Mutating a nanobody against a YlbF family regulator

The starting design is a 125-residue nanobody that sits against a helical surface of its target, a YlbF family regulator from a Clostridiales bacterium. Nothing here is measured: structures and binding effects are all computed predictions.

Target sequence, possibly a single domain: MEIMQAAEQLGRAIKESELYRRFESAKSAYENDQTLMGYLGEYQADKKTLERAGQMEEVDTHLVDTLNERIDELYKLVTENPVYIEYVGAQEAVNRLMEEVNIKITHTITGRMPCSHGCADCASCHHEHE

Starting nanobody: QVQLQESGGGLVQAGGSLRLSCAASGHIVKPFIYGWFRQAPGKEREFVGAINWREGRTSYADSVKDRFTISRDNAKNTVYLEMNNLKPEDTAVYYCAAPSNFIIFYSDPDEYEYWGQGTQVTVSS

Modelled complex:
Amino acid sequence: MEIMQAAEQLGRAIKESELYRRFESAKSAYENDQTLMGYLGEYQADKKTLERAGQMEEVDTHLVDTLNERIDELYKLVTENPVYIEYVGAQEAVNRLMEEVNIKITHTITGRMPCSHGCADCASCHHEHE
Amino acid sequence: QVQLQESGGGLVQAGGSLRLSCAASGHIVKPFIYGWFRQAPGKEREFVGAINWREGRTSYADSVKDRFTISRDNAKNTVYLEMNNLKPEDTAVYYCAAPSNFIIFYSDPDEYEYWGQGTQVTVSS
């Protein structure tokens, strides 16, 4: 099997995996959540207002404080939302899969396994004479 | 609008320690996240770690976990990267970065809009 053909087959296997399908589903749920999109839109508007206010010669400190309090609230509303949490978690799972794939490829090429890969005796995990 | 300036880089012996600083200024909206990245010659930028400014929660690349610590000083608007047990493979230009929006993927440099100019860390064997 040619190297590029193997790479393409690997890419298809990843794309069809349950982990990647979870990520695609979570991404779609995130992008279509009108509550979250509303919070993100408000955050952008408030940030823009703050940036303009900070450029004025006389800064309205009451406005700045009020908007920063709202921005802190929006941050919590977004980051505590289950749809956001699942999207982040699903991406982290895909990232971990990609790292495991890289480790498998490296081990197949060199015969070596990193010590952090759950080996009980780190010295015996390195197959340096292979 | 956000300006970031790293400092504290230098030459250090393997096994040594170094503390980098990232001073943030020019913002009226404080970023929620600061990230540390590094770039060795001939390599792509690599995620090192990130801190959620408001919660203090940190995340690290596996290669530096347990050796590097990110912290913050609210009064100085400064993020720190404390690097212990340094190895020659840690040699790189270290960058601090901040996003302009909420970010999903802390390790993705494309989510970060603002970057410092970098500070060189060289670890000799």

Numbering is sequential along each chain, not an antibody scheme. CDR1 lies against the target's Tyr43, Lys47, Leu50, Glu51, Ile71 and Tyr75, and CDR2 reaches its Asp72 and Tyr75. CDR3 runs from the target's Lys47 across a tyrosine-rich patch to Gln91. Each round mutates the reference, meaning the best nanobody so far.

1. Ile103Glu changes a CDR3 residue whose backbone hydrogen-bonds to the target's Tyr84. It likely makes the binder neither tighter nor looser, so the starting design remains the reference. Glu103 only grazes Tyr84, suggesting that this side chain contributes little.

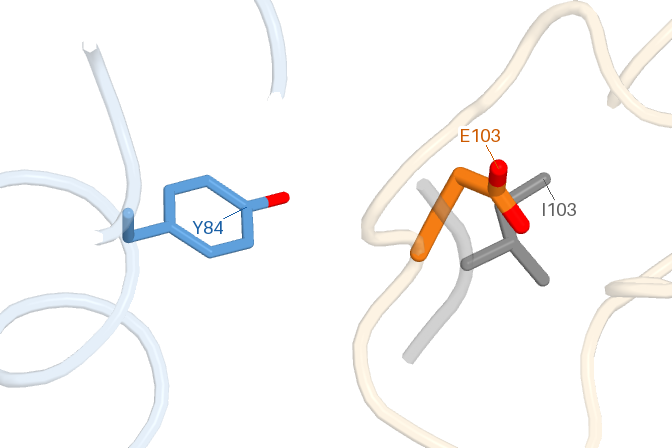
Ile103Glu near Tyr84, with the old side chain gray, the new one orange and target residues blue. Here and below, any dashes link polar atoms that lie close in one sampled model; the description keeps to bonds found in a majority of the models.

2. Phe102His replaces the CDR3 ring lying against the target's Leu40, Tyr43, Tyr75 and Val78. In the model, the binder is no more or less sticky, and Phe stays. The pose differs: His102 touches Tyr75 and hydrogen-bonds to the target's Asp72 and, through backbone, Tyr43. Polar contacts may offset lost hydrophobic ones.

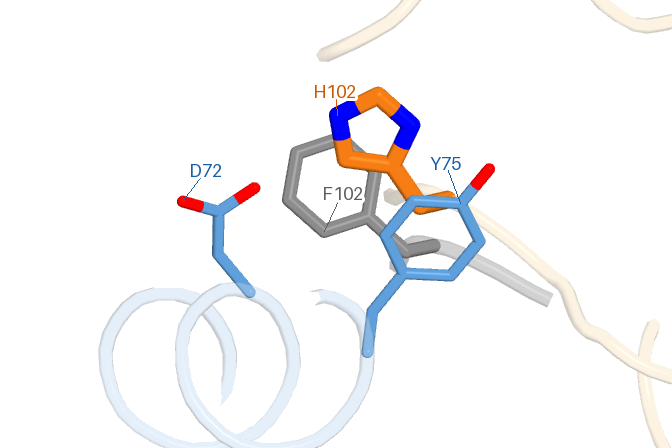
Phe102His with target Asp72 and Tyr75, the old binder overlaid on the new pose.

3. Asn101Glu alters a CDR3 residue that touches the target's Tyr43 and hydrogen-bonds to Gln44. Predicted binding stays put, and the reference is unchanged. Glu101 keeps the Gln44 bond and forms a salt bridge with the target's Lys47, perhaps gaining only what it pays to shed water.

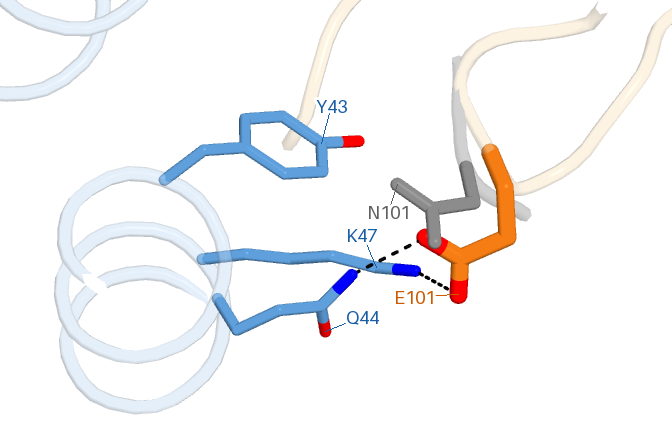
Asn101Glu with target Tyr43, Gln44 and Lys47.

4. Phe102Ile returns to the ring among the target's Leu40, Tyr43, Tyr75 and Val78. It likely makes a tighter binder and becomes the reference. Ile102 keeps those partners while the pose shifts, bringing the binder's Asn52 against Tyr75 and its Glu55 into a hydrogen bond with the target's Thr79. The branched chain may seat better than a flat ring.

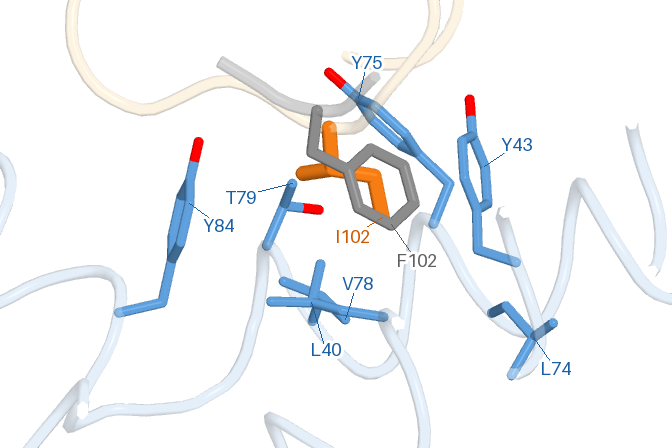
Phe102Ile among target residues including Leu40, Tyr43, Tyr75 and Val78.

5. Ile28Trp enlarges a CDR1 residue now resting on the target's Leu50, Gly54 and Val64. Modelled stickiness is about the same, so Ile stays. Trp28 trades Val64 for the target's Glu51 and Val59, and the binder's new Asn52 and Glu55 contacts disappear. The extra bulk seems to move contacts around without improving them.

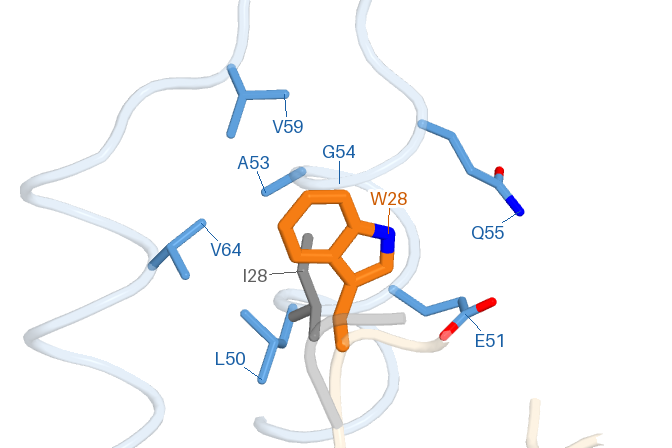
Ile28Trp with target residues including Leu50, Glu51, Gly54, Val59 and Val64.

6. Arg54Met removes the CDR2 charge that forms a salt bridge with the target's Asp72. Predicted binding goes down sharply, and the mutation is dropped. The variant cannot be placed reliably on the target. Met is long but neutral, so the missing positive charge is a plausible cause.

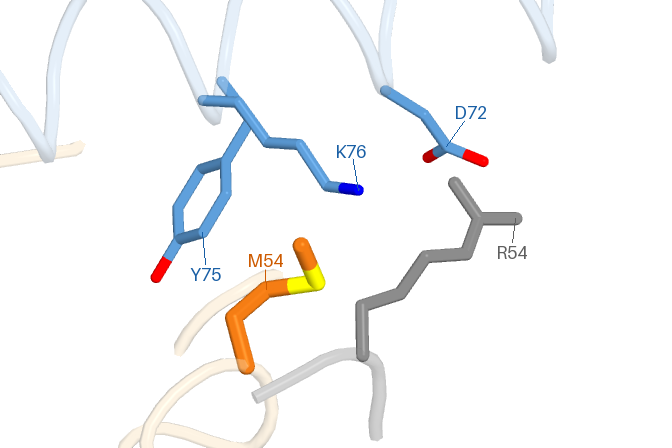
Arg54Met with target Asp72, Tyr75 and Lys76.

7. Ile104Phe changes the CDR3 residue nestled among the target's Tyr30, Tyr84, Tyr87 and Val88. It likely makes a looser binder and is not kept. Phe104 has the same partners, but the binder loses contacts elsewhere: Phe32 with Tyr43, Asn52 with Tyr75 and Glu55 with Thr79. The larger ring may nudge the other loops out of place.

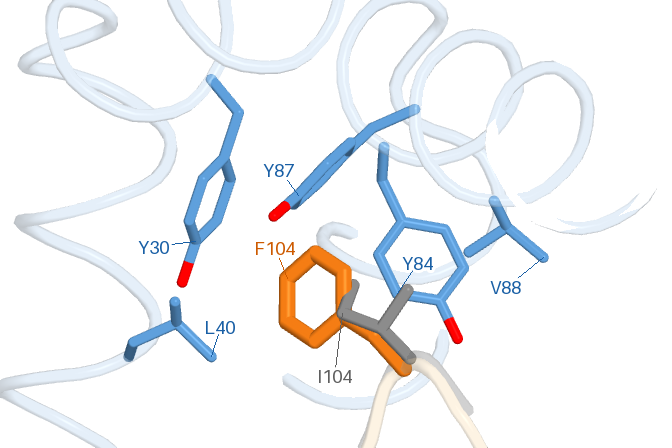
Ile104Phe with target Tyr30, Leu40, Tyr84, Tyr87 and Val88.

8. Ser107Arg lengthens a CDR3 residue that has no consistent partner on the target. The model renders the binder stickier, and this becomes the reference. Arg107 lies along the target's Asn95 and forms salt bridges with Glu92 and Glu99. The binder's Phe105 picks up the target's Phe23, while the Asn52 and Glu55 contacts from round 4 fade. Reaching this unused polar, acidic patch probably helps.

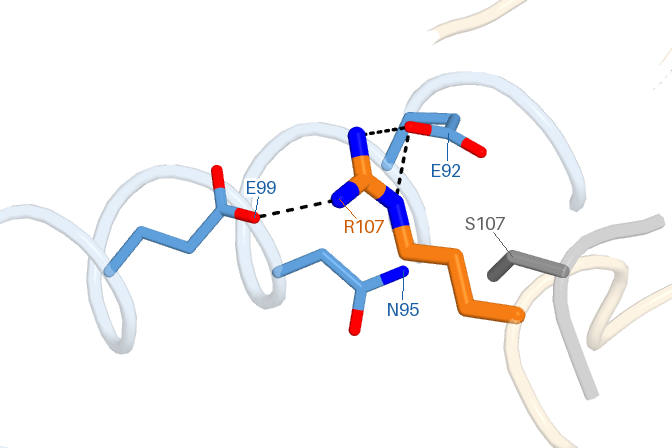
Ser107Arg with target Glu92, Asn95 and Glu99.

9. Ile102Val shortens the side chain now touching the target's Leu40, Tyr43, Tyr75, Val78 and Tyr84. Predicted binding falls steeply, so Ile stays. No dependable pose emerges. Val is just one carbon smaller, which suggests that this hydrophobic patch needs Ile's full reach.

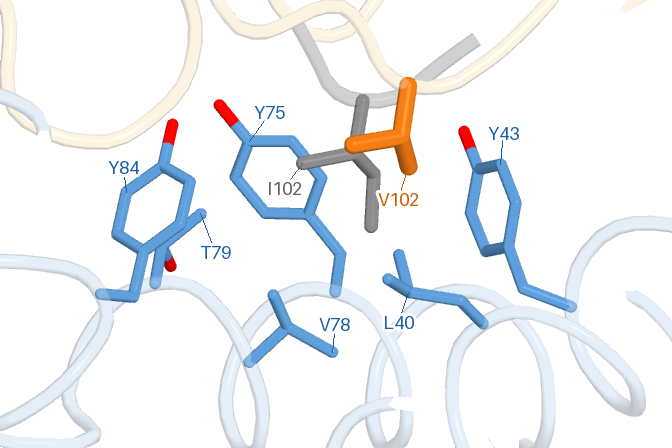
Ile102Val overlaid on the earlier pose, with target residues including Leu40, Tyr43, Tyr75 and Val78.

10. Ile102Thr puts a hydroxyl into that same position between the target's Leu40, Tyr43, Tyr75, Val78 and Tyr84. It likely makes a far looser binder and is discarded. Again the placement is uncertain. Since Val fares similarly and the larger, polar His matches Phe in round 2, size may matter more than polarity.

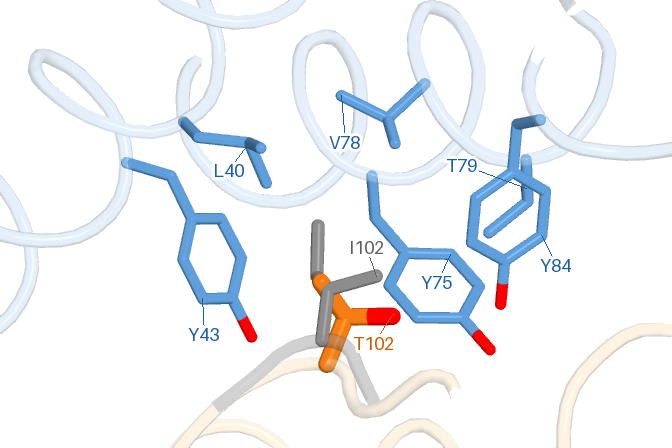
Ile102Thr overlaid on the earlier pose, with target residues including Leu40, Tyr43, Tyr75 and Val78.

11. Phe105Asn replaces a CDR3 ring that contacts the target's Phe23, Tyr87 and Gln91. In the model, the binder becomes far stickier, making this the reference. Asn105 stays against Gln91 and hydrogen-bonds to the target's Asn95, while the binder's framework Asp62 gains a backbone hydrogen bond with Glu99. A small amide apparently suits these polar neighbors better than a ring.

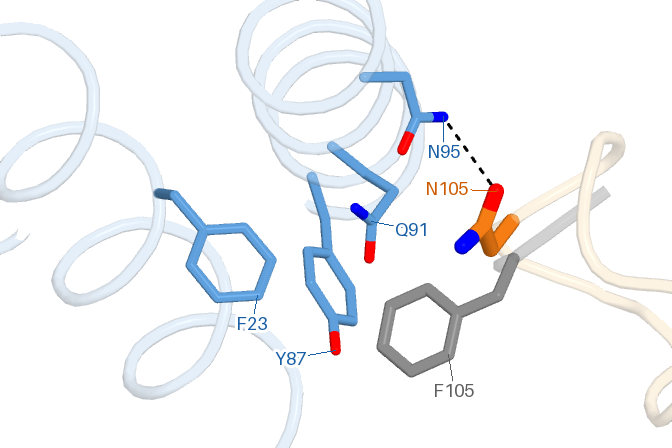
Phe105Asn with target Phe23, Tyr87, Gln91 and Asn95.

12. Ile103Val trims the residue whose backbone bonds to the target's Tyr84. Predicted binding holds steady, and Ile stays. Val103 keeps that bond, though the binder's Phe32 loses touch with the target's Asp72. As in round 1, the side chain seems unimportant.

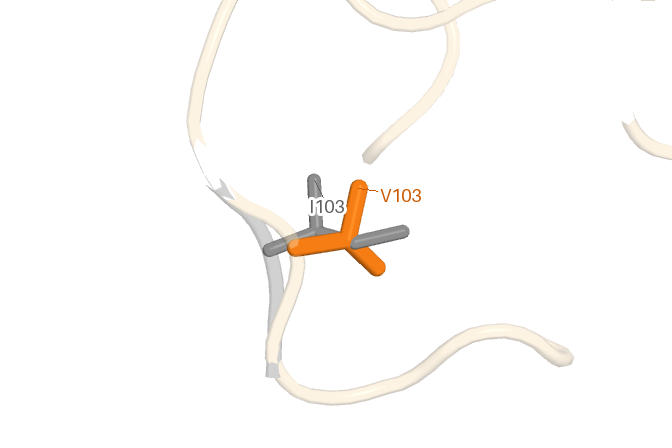
Ile103Val, with no target residue near enough to draw.

13. Asn105Ile swaps out the amide that touches the target's Gln91 and bonds to Asn95. It likely makes the binder much looser, so Asn stays. Ile105 still meets Gln91, but the Asn95 bond goes, as does the bond from the binder's Asp62 to Glu99. With both Phe and Ile far behind Asn, hydrogen bonding looks more important here than size alone.

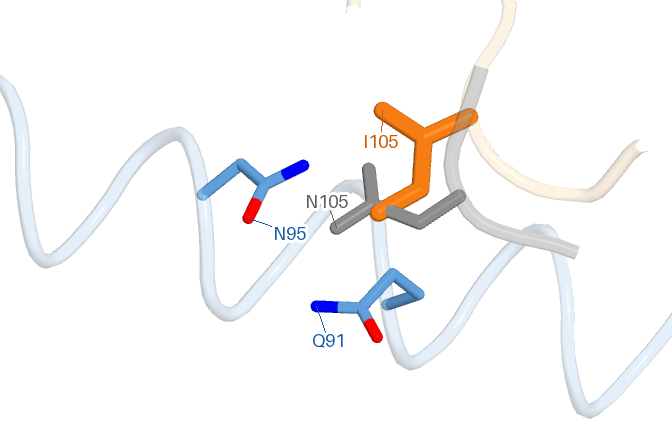
Asn105Ile with target Gln91 and Asn95.

14. Tyr106Leu changes a CDR3 residue that hydrogen-bonds to the target's Tyr84. The modelled binder is about as sticky as before, and Tyr is retained. Leu106 finds no lasting partner, and the binder's Asn52 loses its hydrogen bond to Tyr75. Neither bond appears essential.

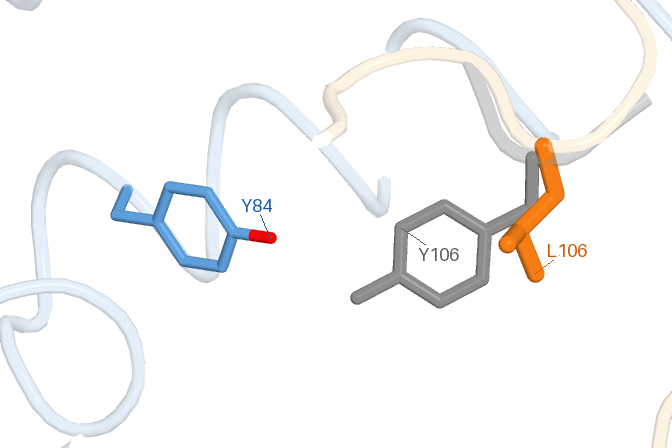
Tyr106Leu with target Tyr84.

15. Arg107Asn removes the charge that pairs with the target's Glu92 and Glu99 beside Asn95. Predicted binding hardly moves, and Arg stays. Asn107 only brushes Asn95, and the binder's Asp62 leaves Glu99, losing a hydrogen bond but also a like-charge repulsion. That relief may compensate, or Arg may matter less with Asn105 present; the contacts do not settle it.

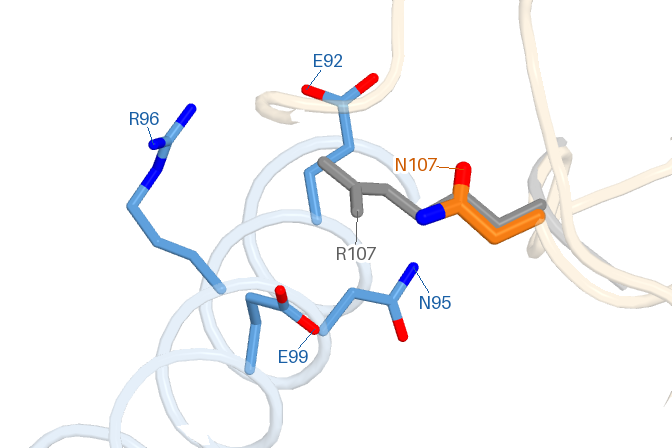
Arg107Asn with target Glu92, Asn95, Arg96 and Glu99.

16. Phe32Arg replaces a CDR1 ring lying against the target's Ile71, Asp72 and Tyr75. It likely leaves the binder neither tighter nor looser and is not adopted. Arg32 keeps Tyr75 and forms a salt bridge with Asp72, but the Ile71 contact and the hydrogen bond from the binder's Asn52 go. The trade seems even.

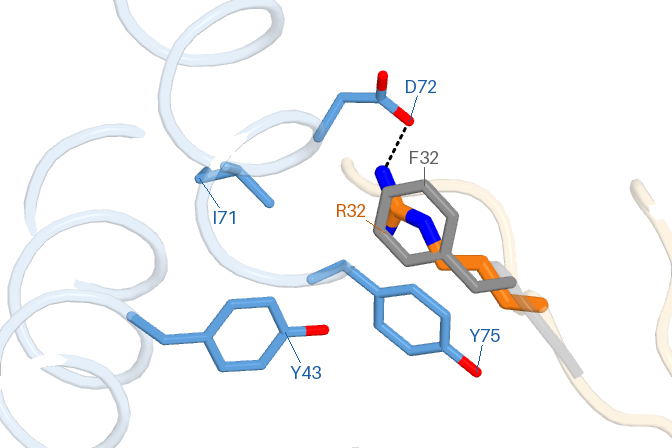
Phe32Arg with target Tyr43, Ile71, Asp72 and Tyr75.

17. Arg54Lys changes a CDR2 residue that by now only skims the target's Asp72. Modelled stickiness is little changed, so Arg stays. Lys54 forms a salt bridge with Asp72, while the binder's Asp62 gains a backbone bond to the target's Ser116 but nears its acidic Glu100. Set beside Met, this suggests that either positive side chain serves.

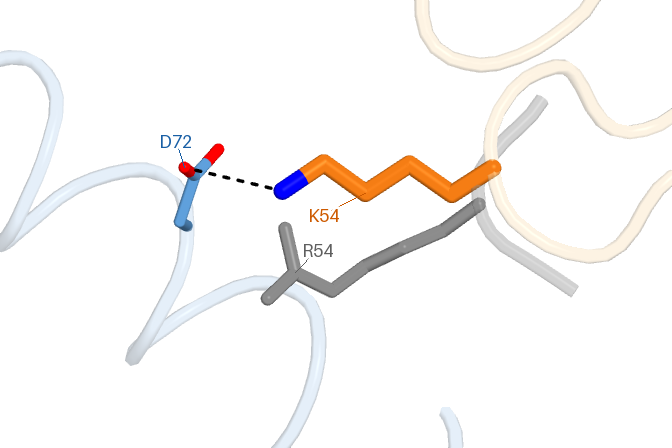
Arg54Lys with target Asp72.

18. Ser100Glu alters a CDR3 residue with a backbone hydrogen bond to the target's Lys47. Predicted binding stays level, and the reference stands. Glu100 keeps the bond but sits near the target's like-charged Glu51. The binder's Asn101 settles against Gln44 while its Val29 loses Lys47, so small effects may cancel.

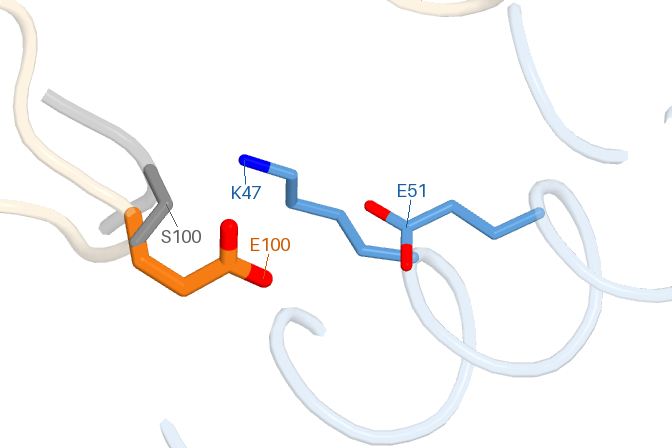
Ser100Glu with target Lys47 and Glu51.

The best design overall comes from round 11 and carries Phe102Ile, Phe105Asn and Ser107Arg. It has a confidently modelled interface and is predicted to bind far better than the start.

Final nanobody: QVQLQESGGGLVQAGGSLRLSCAASGHIVKPFIYGWFRQAPGKEREFVGAINWREGRTSYADSVKDRFTISRDNAKNTVYLEMNNLKPEDTAVYYCAAPSNIIINYRDPDEYEYWGQGTQVTVSS

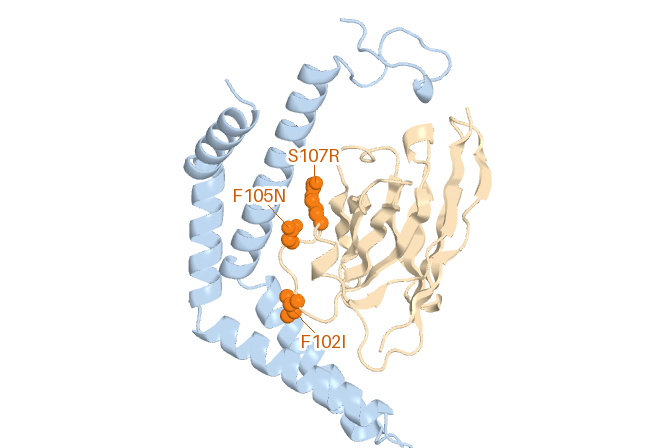
The final complex, target pale blue and binder pale orange, with side chains that differ from the start as orange spheres.

The predictions favor a CDR3 that is hydrophobic over the target's tyrosine-rich patch and polar beyond it. Binder position 102 does best with Ile against the target's Leu40, Tyr43, Tyr75 and Val78, and position 104 prefers Ile to Phe among Tyr30, Tyr84, Tyr87 and Val88. Position 105 favors Asn, bonding to the target's Asn95. At 107, Arg beats Ser near the target's Glu92 and Glu99, though Asn does as well as Arg in the final background. In CDR2, position 54 favors Arg or Lys near the target's Asp72.

Binder positions 28, 32, 100, 101, 103 and 106 accept the mutations tried without predicted gain, even when a salt bridge is added. The models argue against Val or Thr at 102, Phe at 104, a hydrophobic side chain at 105 and neutral Met at 54.